User: The target is amidophosphoribosyltransferase from Paenibacillus.

Target sequence: MAQYKFRENERYLSILGYMALFAYHQVLLQQLMYKQSPRIDLITYVPVSETRLQERGFNQAEQLARIVAQYAHVPVQSLLQRNRHTIKQSMKSRGNRIEDMKDVFSAVNNANHQLQSLFKIRNPNNPDSQTLRILLVDDVYTTGSTINACAHQLKKSIDPVHKLEIYSLTWARS

Starting binder: MNEEVKKVQKELSELAKKYGIKIEVKVIDDDEDDDDYSDKVLHFNVYLDDDDDDDDDLEKNLKALFKRSPKIKKKLLKKK

Predicted starting complex, target first:
């Protein structure tokens, strides 16, 4: 929170934003290297914890997602939420984090509706239109368990005839 | 086809090296049992190389990178 409210925090967010834009280009390049038509259809983000929201007043992952979305001309949507069980889970031993992450997140109630509207905008007669490519943004490096749990909930929220391809973007120290 | 992709790949690699940007890419959730869900999440973890030590120049260099990035994006999206 404090990092993004003052002039030095504005510089830090600007740097993270530029790195996110660079990473977006790397995602497109990776798609080309796999001989896919490059695109991202939608950007979403990992929901901030209640503790962090009260400390910061905002979701940093959401801010980064919106920077990329504005550049890419791609919609950003809130598709995920943290369950209230997260408080109990955060007090448990860290040895259980992977299994405990299964219940930390869920798709928001209208996630299917939001995703279905994007499938409809794309040409329904084109087989490529049955797949949405989603960029999932989190602002903190993880061992993958957060990203995996979020991706699982997104895929669980759609009709079986449709497919999500998920690309994730996080930050780390070298 | 591959010539245009090669040009973009080289340009991005040179920019990453110039600005000290590193991206680690890995597949998450490849447990294998397979089958039906599975899918991979292609994870892009972004960080800066420590060999540069001037934060003021970092922001300036990144801004310069992104004055050119719409041209790179256009090449990648195949607009022609």
């Amino acid at each position: 929170m404090a990092q993004y409210k003052f002039r030095e925090n504005e510089r830090y967010l600007s740097i993270l934003g530029y790195m996110a834009l660079f990473a977006y280009h790397q995602v497109l390049l990776q798609q080309l290297m796999y001989k896919q038509s490059p695109r991202i259809d939608l950007i979403t983000y990992v929901p901030v914890s209640e503790t962090r929201l009260q400390e910061r007043g905002f979701n940093q992952a959401e801010q980064l997602a919106r920077i990329v979305a504005q550049y890419a001309h791609v919609p950003v949507q809130s598709l995920l939420q943290r369950n209230r069980h997260t408080i109990k889970q955060s007090m448990k031993s860290r040895g259980n984090r992977i299994e405990d992450m299964k219940d930390v997140f869920s798709a928001v109630n209208n996630a299917n509706h939001q995703l279905q509207s994007l499938f409809k905008i794309r040409n329904p007669n084109n087989p490529d239109s049955q797949t949405l490519r989603i960029l999932l943004v989190d602002d903190v490096y993880t061992t993958g368990s957060t990203i995996n749990a979020c991706a699982h909930q997104l895929k669980k929220s759609i009709d079986p005839v449709h497919k999500l391809e998920i690309y994730s973007l996080t930050w780390a120290r070298s | 086809m591959n010539e245009e992709v090669k040009k973009v790949q080289k340009e991005l690699s040179e920019l990453a090296k110039k600005y000290g940007i590193k991206i680690e890419v890995k597949v998450i959730d490849d447990d294998e049992d397979d089958d039906d869900y599975s899918d991979k999440v292609l994870h892009f973890n972004v960080y800066l190389d420590d060999d540069d030590d001037d934060d003021d120049d970092l922001e300036k260099n990144l801004k310069a990178l992104f004055k050119r990035s719409p041209k790179i994006k256009k090449k990648l999206l195949k607009k022609k």

Advisor: Every structure and outcome here is a computed prediction, not a measurement.

User: What does V5->I + L48->Y do to the binder?

Advisor: It scores about level with the start, which remains the working design. In the binder's first helix, I5 rests against target L32, which V5 only grazes. On its second strand, Y48 keeps leucine's contacts with target M19 and S174, adds packing on L16, W171, A172 and R173, and hydrogen-bonds to Y12. These extra contacts bring no clear predicted gain.

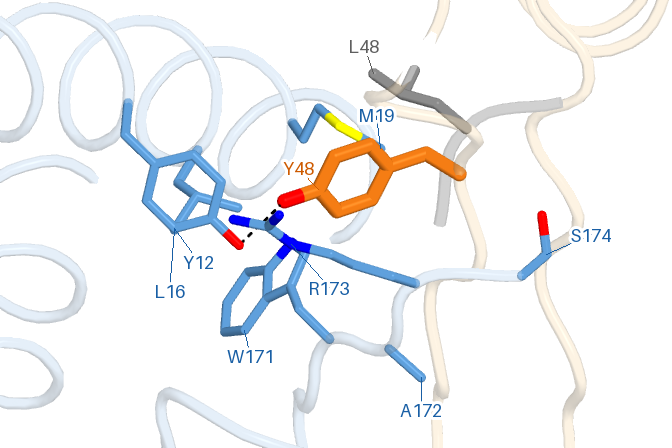
L48->Y, with the old side chain gray, the new one orange, and target residues including Y12, M19 and W171 blue. In every panel, a dashed line is a polar contact in that particular model; some don't hold up in repeat predictions, and the text doesn't count them.

User: What about V46->P + L76->A?

Advisor: This variant scores below the working design. Binder V46 pairs its backbone with target T170 and A172 and packs against M19 and W171. Proline, in a different pose, meets target R173 instead, plausibly because it lacks the amide hydrogen used in strand pairing. In the second helix, A76 loses leucine's contacts with target H25, L28, L29 and L32, so either edit could be responsible.

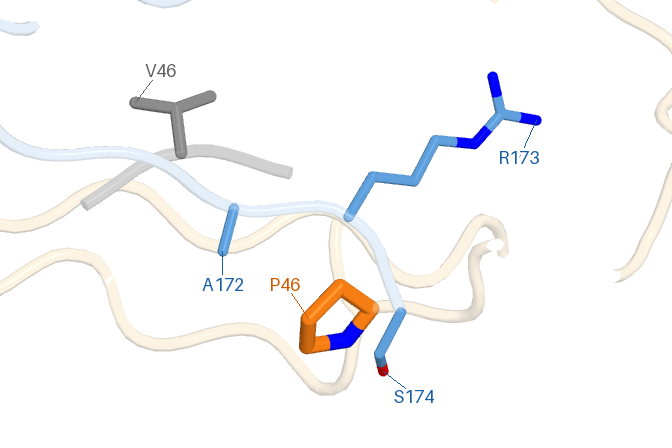
V46->P beside target A172, R173 and S174.

User: And V46->E + L76->I, at the same positions?

Advisor: The pair is computed to be unfavorable, and the binder cannot be placed reliably. Glutamate would bring a charge against nonpolar target M19 and W171, while isoleucine's branching may fit the helical contact less well than leucine's.

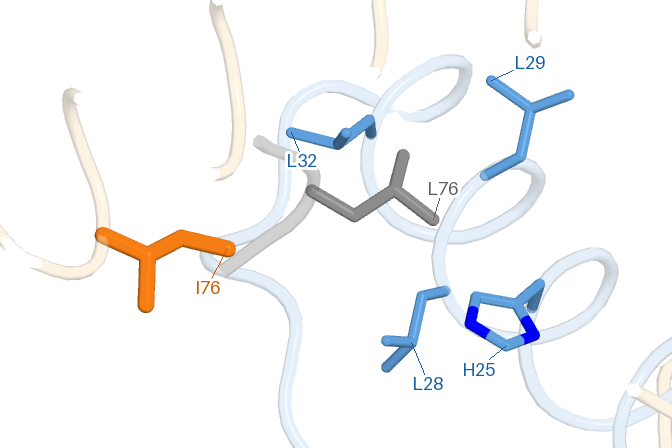
L76->I with target H25, L28, L29 and L32.

User: How does L62->G + F66->H fare?

Advisor: It is far less likely to bind, by the model. Binder L62 and F66 form a hydrophobic face of the second helix, together covering target I15, Y18, L21, F22 and H25. No dependable pose emerges, but glycine probably removes packing and loosens the helix, while histidine offers a smaller, more polar ring.

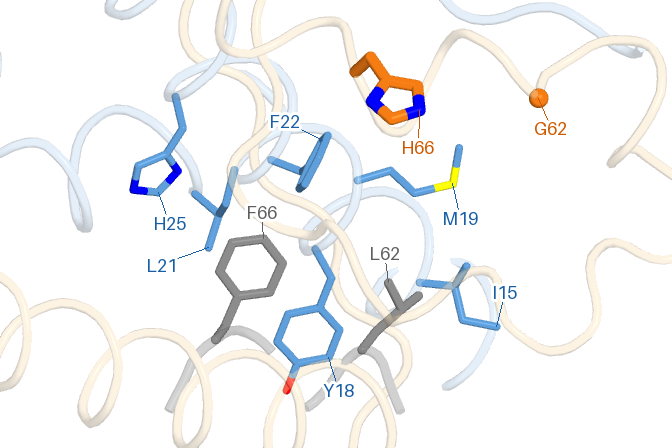
L62->G + F66->H along target I15, Y18, L21, F22 and H25.

User: What happens with L12->I + F44->L?

Advisor: It scores below the working design, with its placement uncertain. Binder L12, in the first helix, lies against target F22, H25 and L29. Binder F44 pairs its backbone with target S168 and T170 and sets its ring against Q26, V27 and Q30. Both edits stay hydrophobic, which suggests that shape matters at one or both sites.

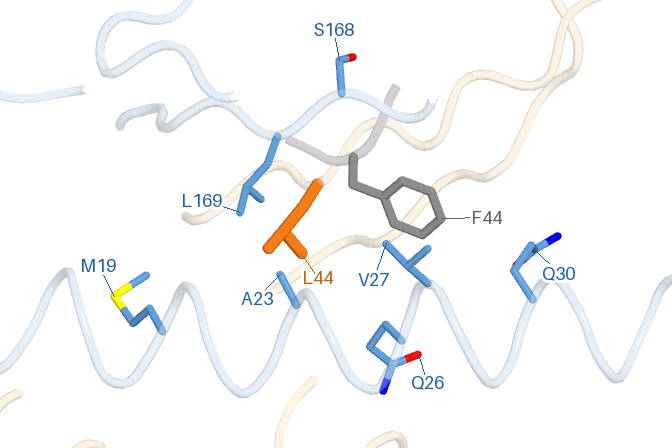
F44->L near target Q26, V27, Q30 and S168.

User: What does D56->E + K80->Q give?

Advisor: This variant is computed to be favorable and becomes the working design. Binder D56, in the second helix, forms a salt bridge with target R11, whereas E56 has no lasting contact. Neither lysine nor glutamine at the binder's end holds on to the target. Binder F66 also loses its packing on target F22, and binder S69 a hydrogen bond to target Y71. The contacts do not explain the gain.

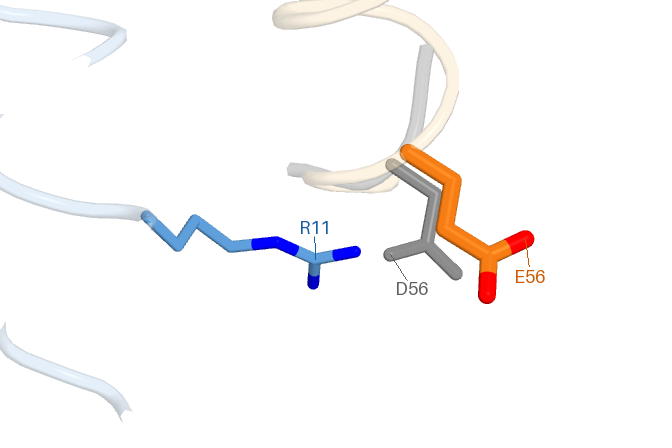
D56->E with target R11.

User: How about I21->A + F66->L?

Advisor: It scores far below the new working design. Binder I21, on the first strand, touches target F22, while binder F66 lies against target Y18, L21 and Y71. Shrinking both side chains may leave this aromatic patch poorly covered, though there is no trustworthy pose to confirm it.

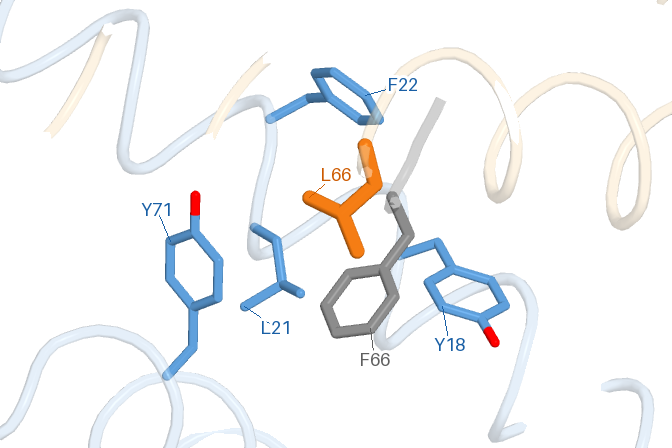
F66->L among target Y18, L21, F22 and Y71.

User: And D39->N + F44->H?

Advisor: By the model, binding is far less likely, and the pose is unresolved. Binder D39, in a loop, only brushes target N148, H152 and K155 in the working design. The likelier cause is therefore a polar histidine replacing the well-packed F44 beside target V27, though the pair does not isolate it.

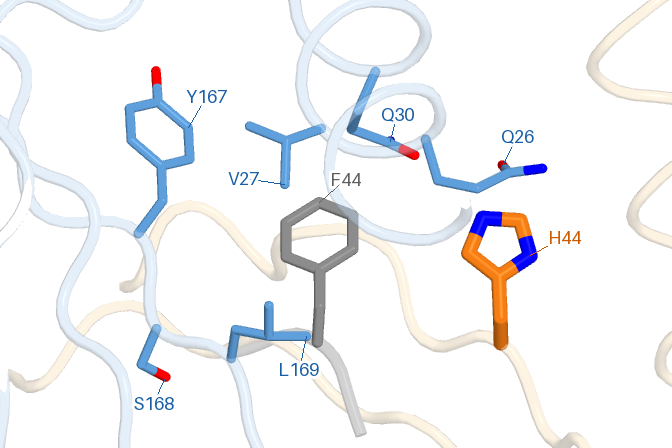
F44->H near target Q26, V27, Q30 and Y167.

User: What comes of L62->M + L65->F?

Advisor: The computed effect is roughly neutral, so neither edit is kept. Binder M62 retains target Y18 and trades I15 for M19, while binder F65 sits on target F22 as leucine does. This helix face seems to tolerate other bulky hydrophobic side chains.

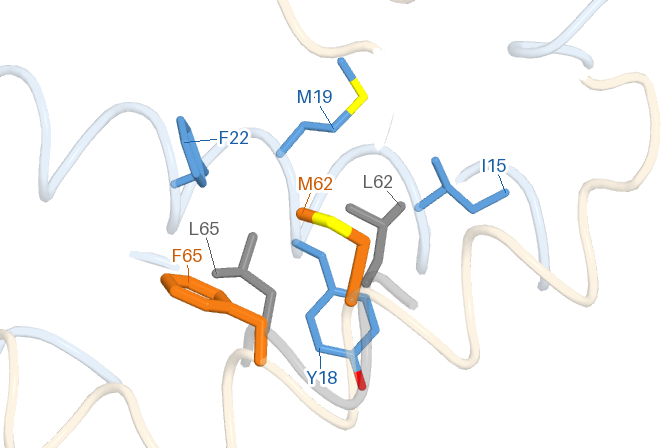
L62->M + L65->F with target I15, Y18, M19 and F22.

User: How does F44->W + N45->R compare?

Advisor: It scores below the working design. The binder shifts, and W44 only skims target T170, losing phenylalanine's packing and backbone pairing. Binder R45 gives up asparagine's hydrogen bond to target T170 and just grazes A172. The larger side chains may not fit with the strands aligned.

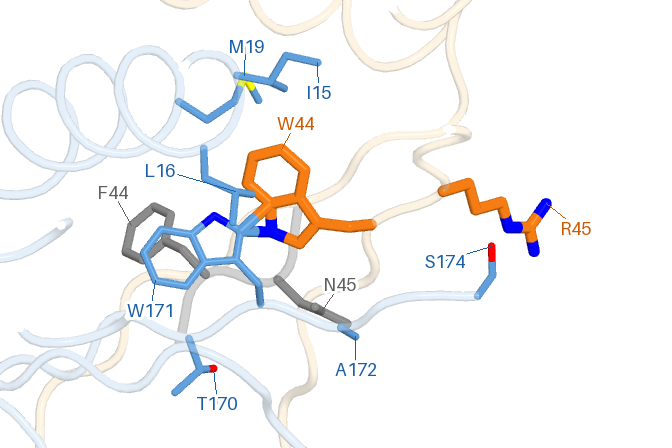
F44->W + N45->R near target M19, T170, W171 and A172.

User: What about F44->S + Y47->V?

Advisor: That is computed to be strongly unfavorable, with no reliable placement. Serine is probably too small and polar to replace a ring against target Q26, V27 and Q30. Further along the binder strand, valine may also lose Y47's packing on target A172.

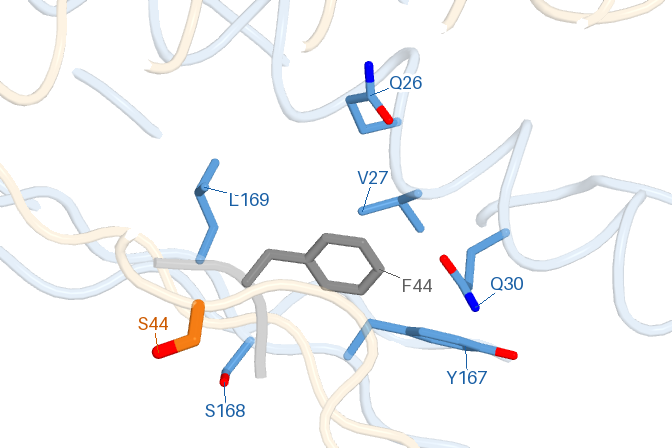
F44->S beside target Q26, V27 and Q30.

User: And I23->L + L62->A?

Advisor: This variant scores far below the working design, and its pose is uncertain. Binder I23, on the first strand, nestles against target F22, A23 and Q26, where leucine may fit differently. Alanine probably cannot reach target I15 and Y18 as binder L62 does. A need for bulk at 62 would also fit the glycine and methionine variants.

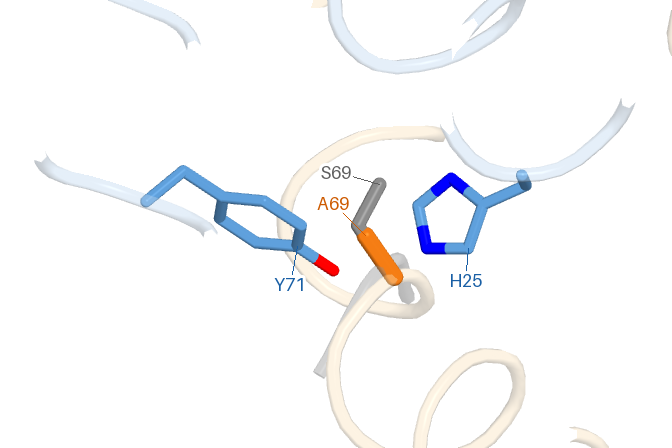
S69->A with target H25 and Y71.

User: Your figure placement aside, what about I28->L + S69->A?

Advisor: That variant belongs before I23->L + L62->A. It scores about the same as the working design and is not kept. On the binder's first strand, I28 touches target G144, I147 and N148, while L28 keeps only I147. Binder A69 preserves serine's backbone hydrogen bonds to target H25 and Y71 and its packing on Y71, suggesting that the hydroxyl is dispensable in this pose.

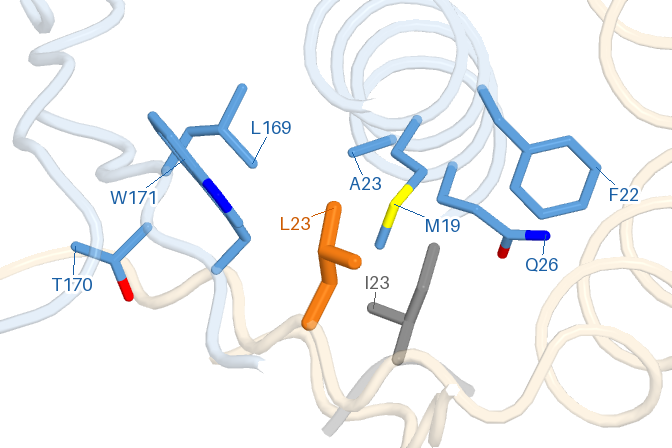
I23->L near target F22, A23 and Q26.

User: What does S38->A + F44->R do?

Advisor: It makes binding far less likely, by the model, and leaves no settled pose. Binder S38, in a loop, hardly reaches target K155, so suspicion falls on arginine, which would bury a charge in F44's place by target V27. So far, variants with polar or charged residues at 44 fare worse than those with hydrophobic replacements, although each carries a second edit.

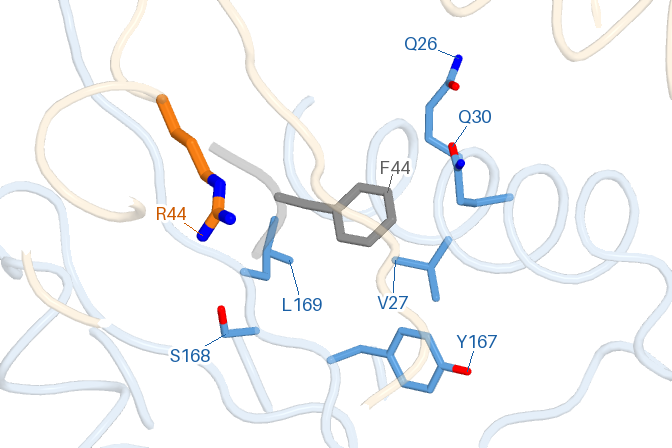
F44->R with target Q26, V27, Q30 and L169.

User: How does I23->F + L77->K turn out?

Advisor: It is computed to be unfavorable. Binder F23 keeps target F22 but loses A23 and Q26 as the pose shifts, perhaps because the ring is too large. In the second helix, K77 loses leucine's contacts with target L28 and P38, a nonpolar surface that presumably suits lysine poorly.

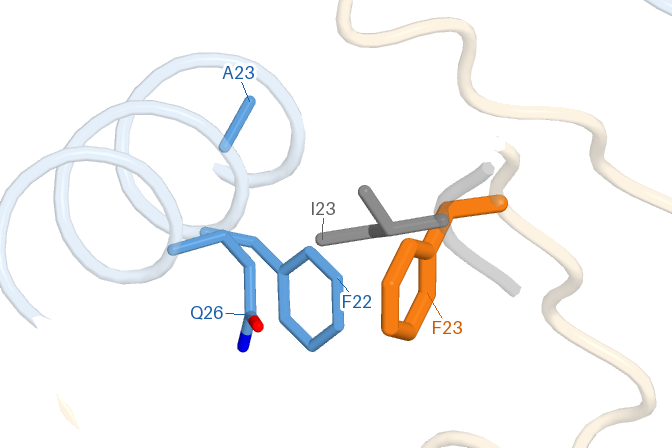
I23->F beside target F22, A23 and Q26.

User: What about P70->K + K73->Q?

Advisor: It scores far above the working design and takes its place. In the second helix, binder P70 only grazes target Y71, whereas K70 packs against both H25 and Y71. Binder Q73 exchanges lysine's contacts with target Y24 and Y71 for a hydrogen bond to H25 and packing on H25 and L28. The first helix adjusts too: binder V5 and K6 reach target M33, and binder Q9 hydrogen-bonds to target Q30, while binder L12 leaves target F22 and H25. Removing proline may regularize the second helix, and glutamine's amide may suit histidine, but neither edit can take the credit alone.

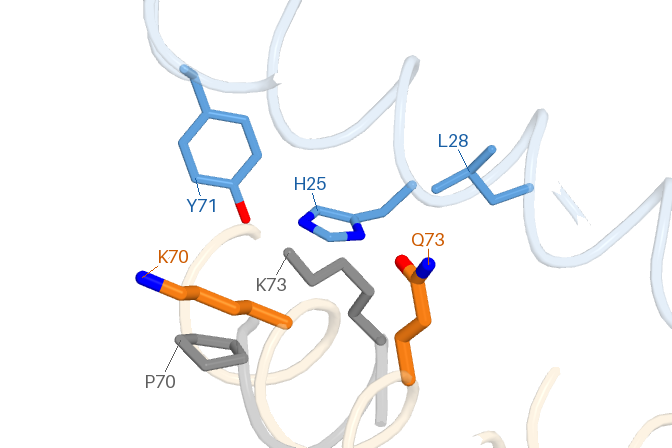
P70->K + K73->Q with target H25, L28 and Y71.

User: Which design is best overall?

Advisor: The one carrying D56->E + P70->K + K73->Q + K80->Q. It is far more likely to bind than the start, by the model, and its interface is predicted with confidence.

Final binder: MNEEVKKVQKELSELAKKYGIKIEVKVIDDDEDDDDYSDKVLHFNVYLDDDDDDDEDLEKNLKALFKRSKKIQKKLLKKQ

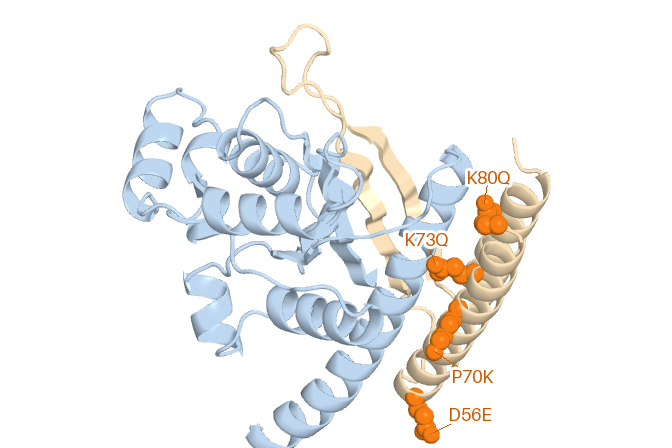
The whole final complex, with the target pale blue, the binder pale orange, and side chains that differ from the start as orange spheres.

User: What does this target want from a binder?

Advisor: The predictions favor a binder strand, from L42 to L48, that pairs its backbone with target I166 through S174. On it, they favor phenylalanine at 44 against target Q26, V27 and Q30, and valine at 46 against target M19 and W171.

They also favor hydrophobic cover for the target helix: binder I23 by target F22 and A23, leucine or methionine at binder 62 by target Y18, and binder F66 by target Y18 and L21. Further along, binder K70 and Q73 together suit target H25, while leucines at binder 76 and 77 meet target L32 and P38.

Because the edits come in pairs, single-position preferences remain inferences. The predictions argue against proline or charge at binder 46, polar or resized side chains at 44, and shrinking the hydrophobic face at 62 and 66.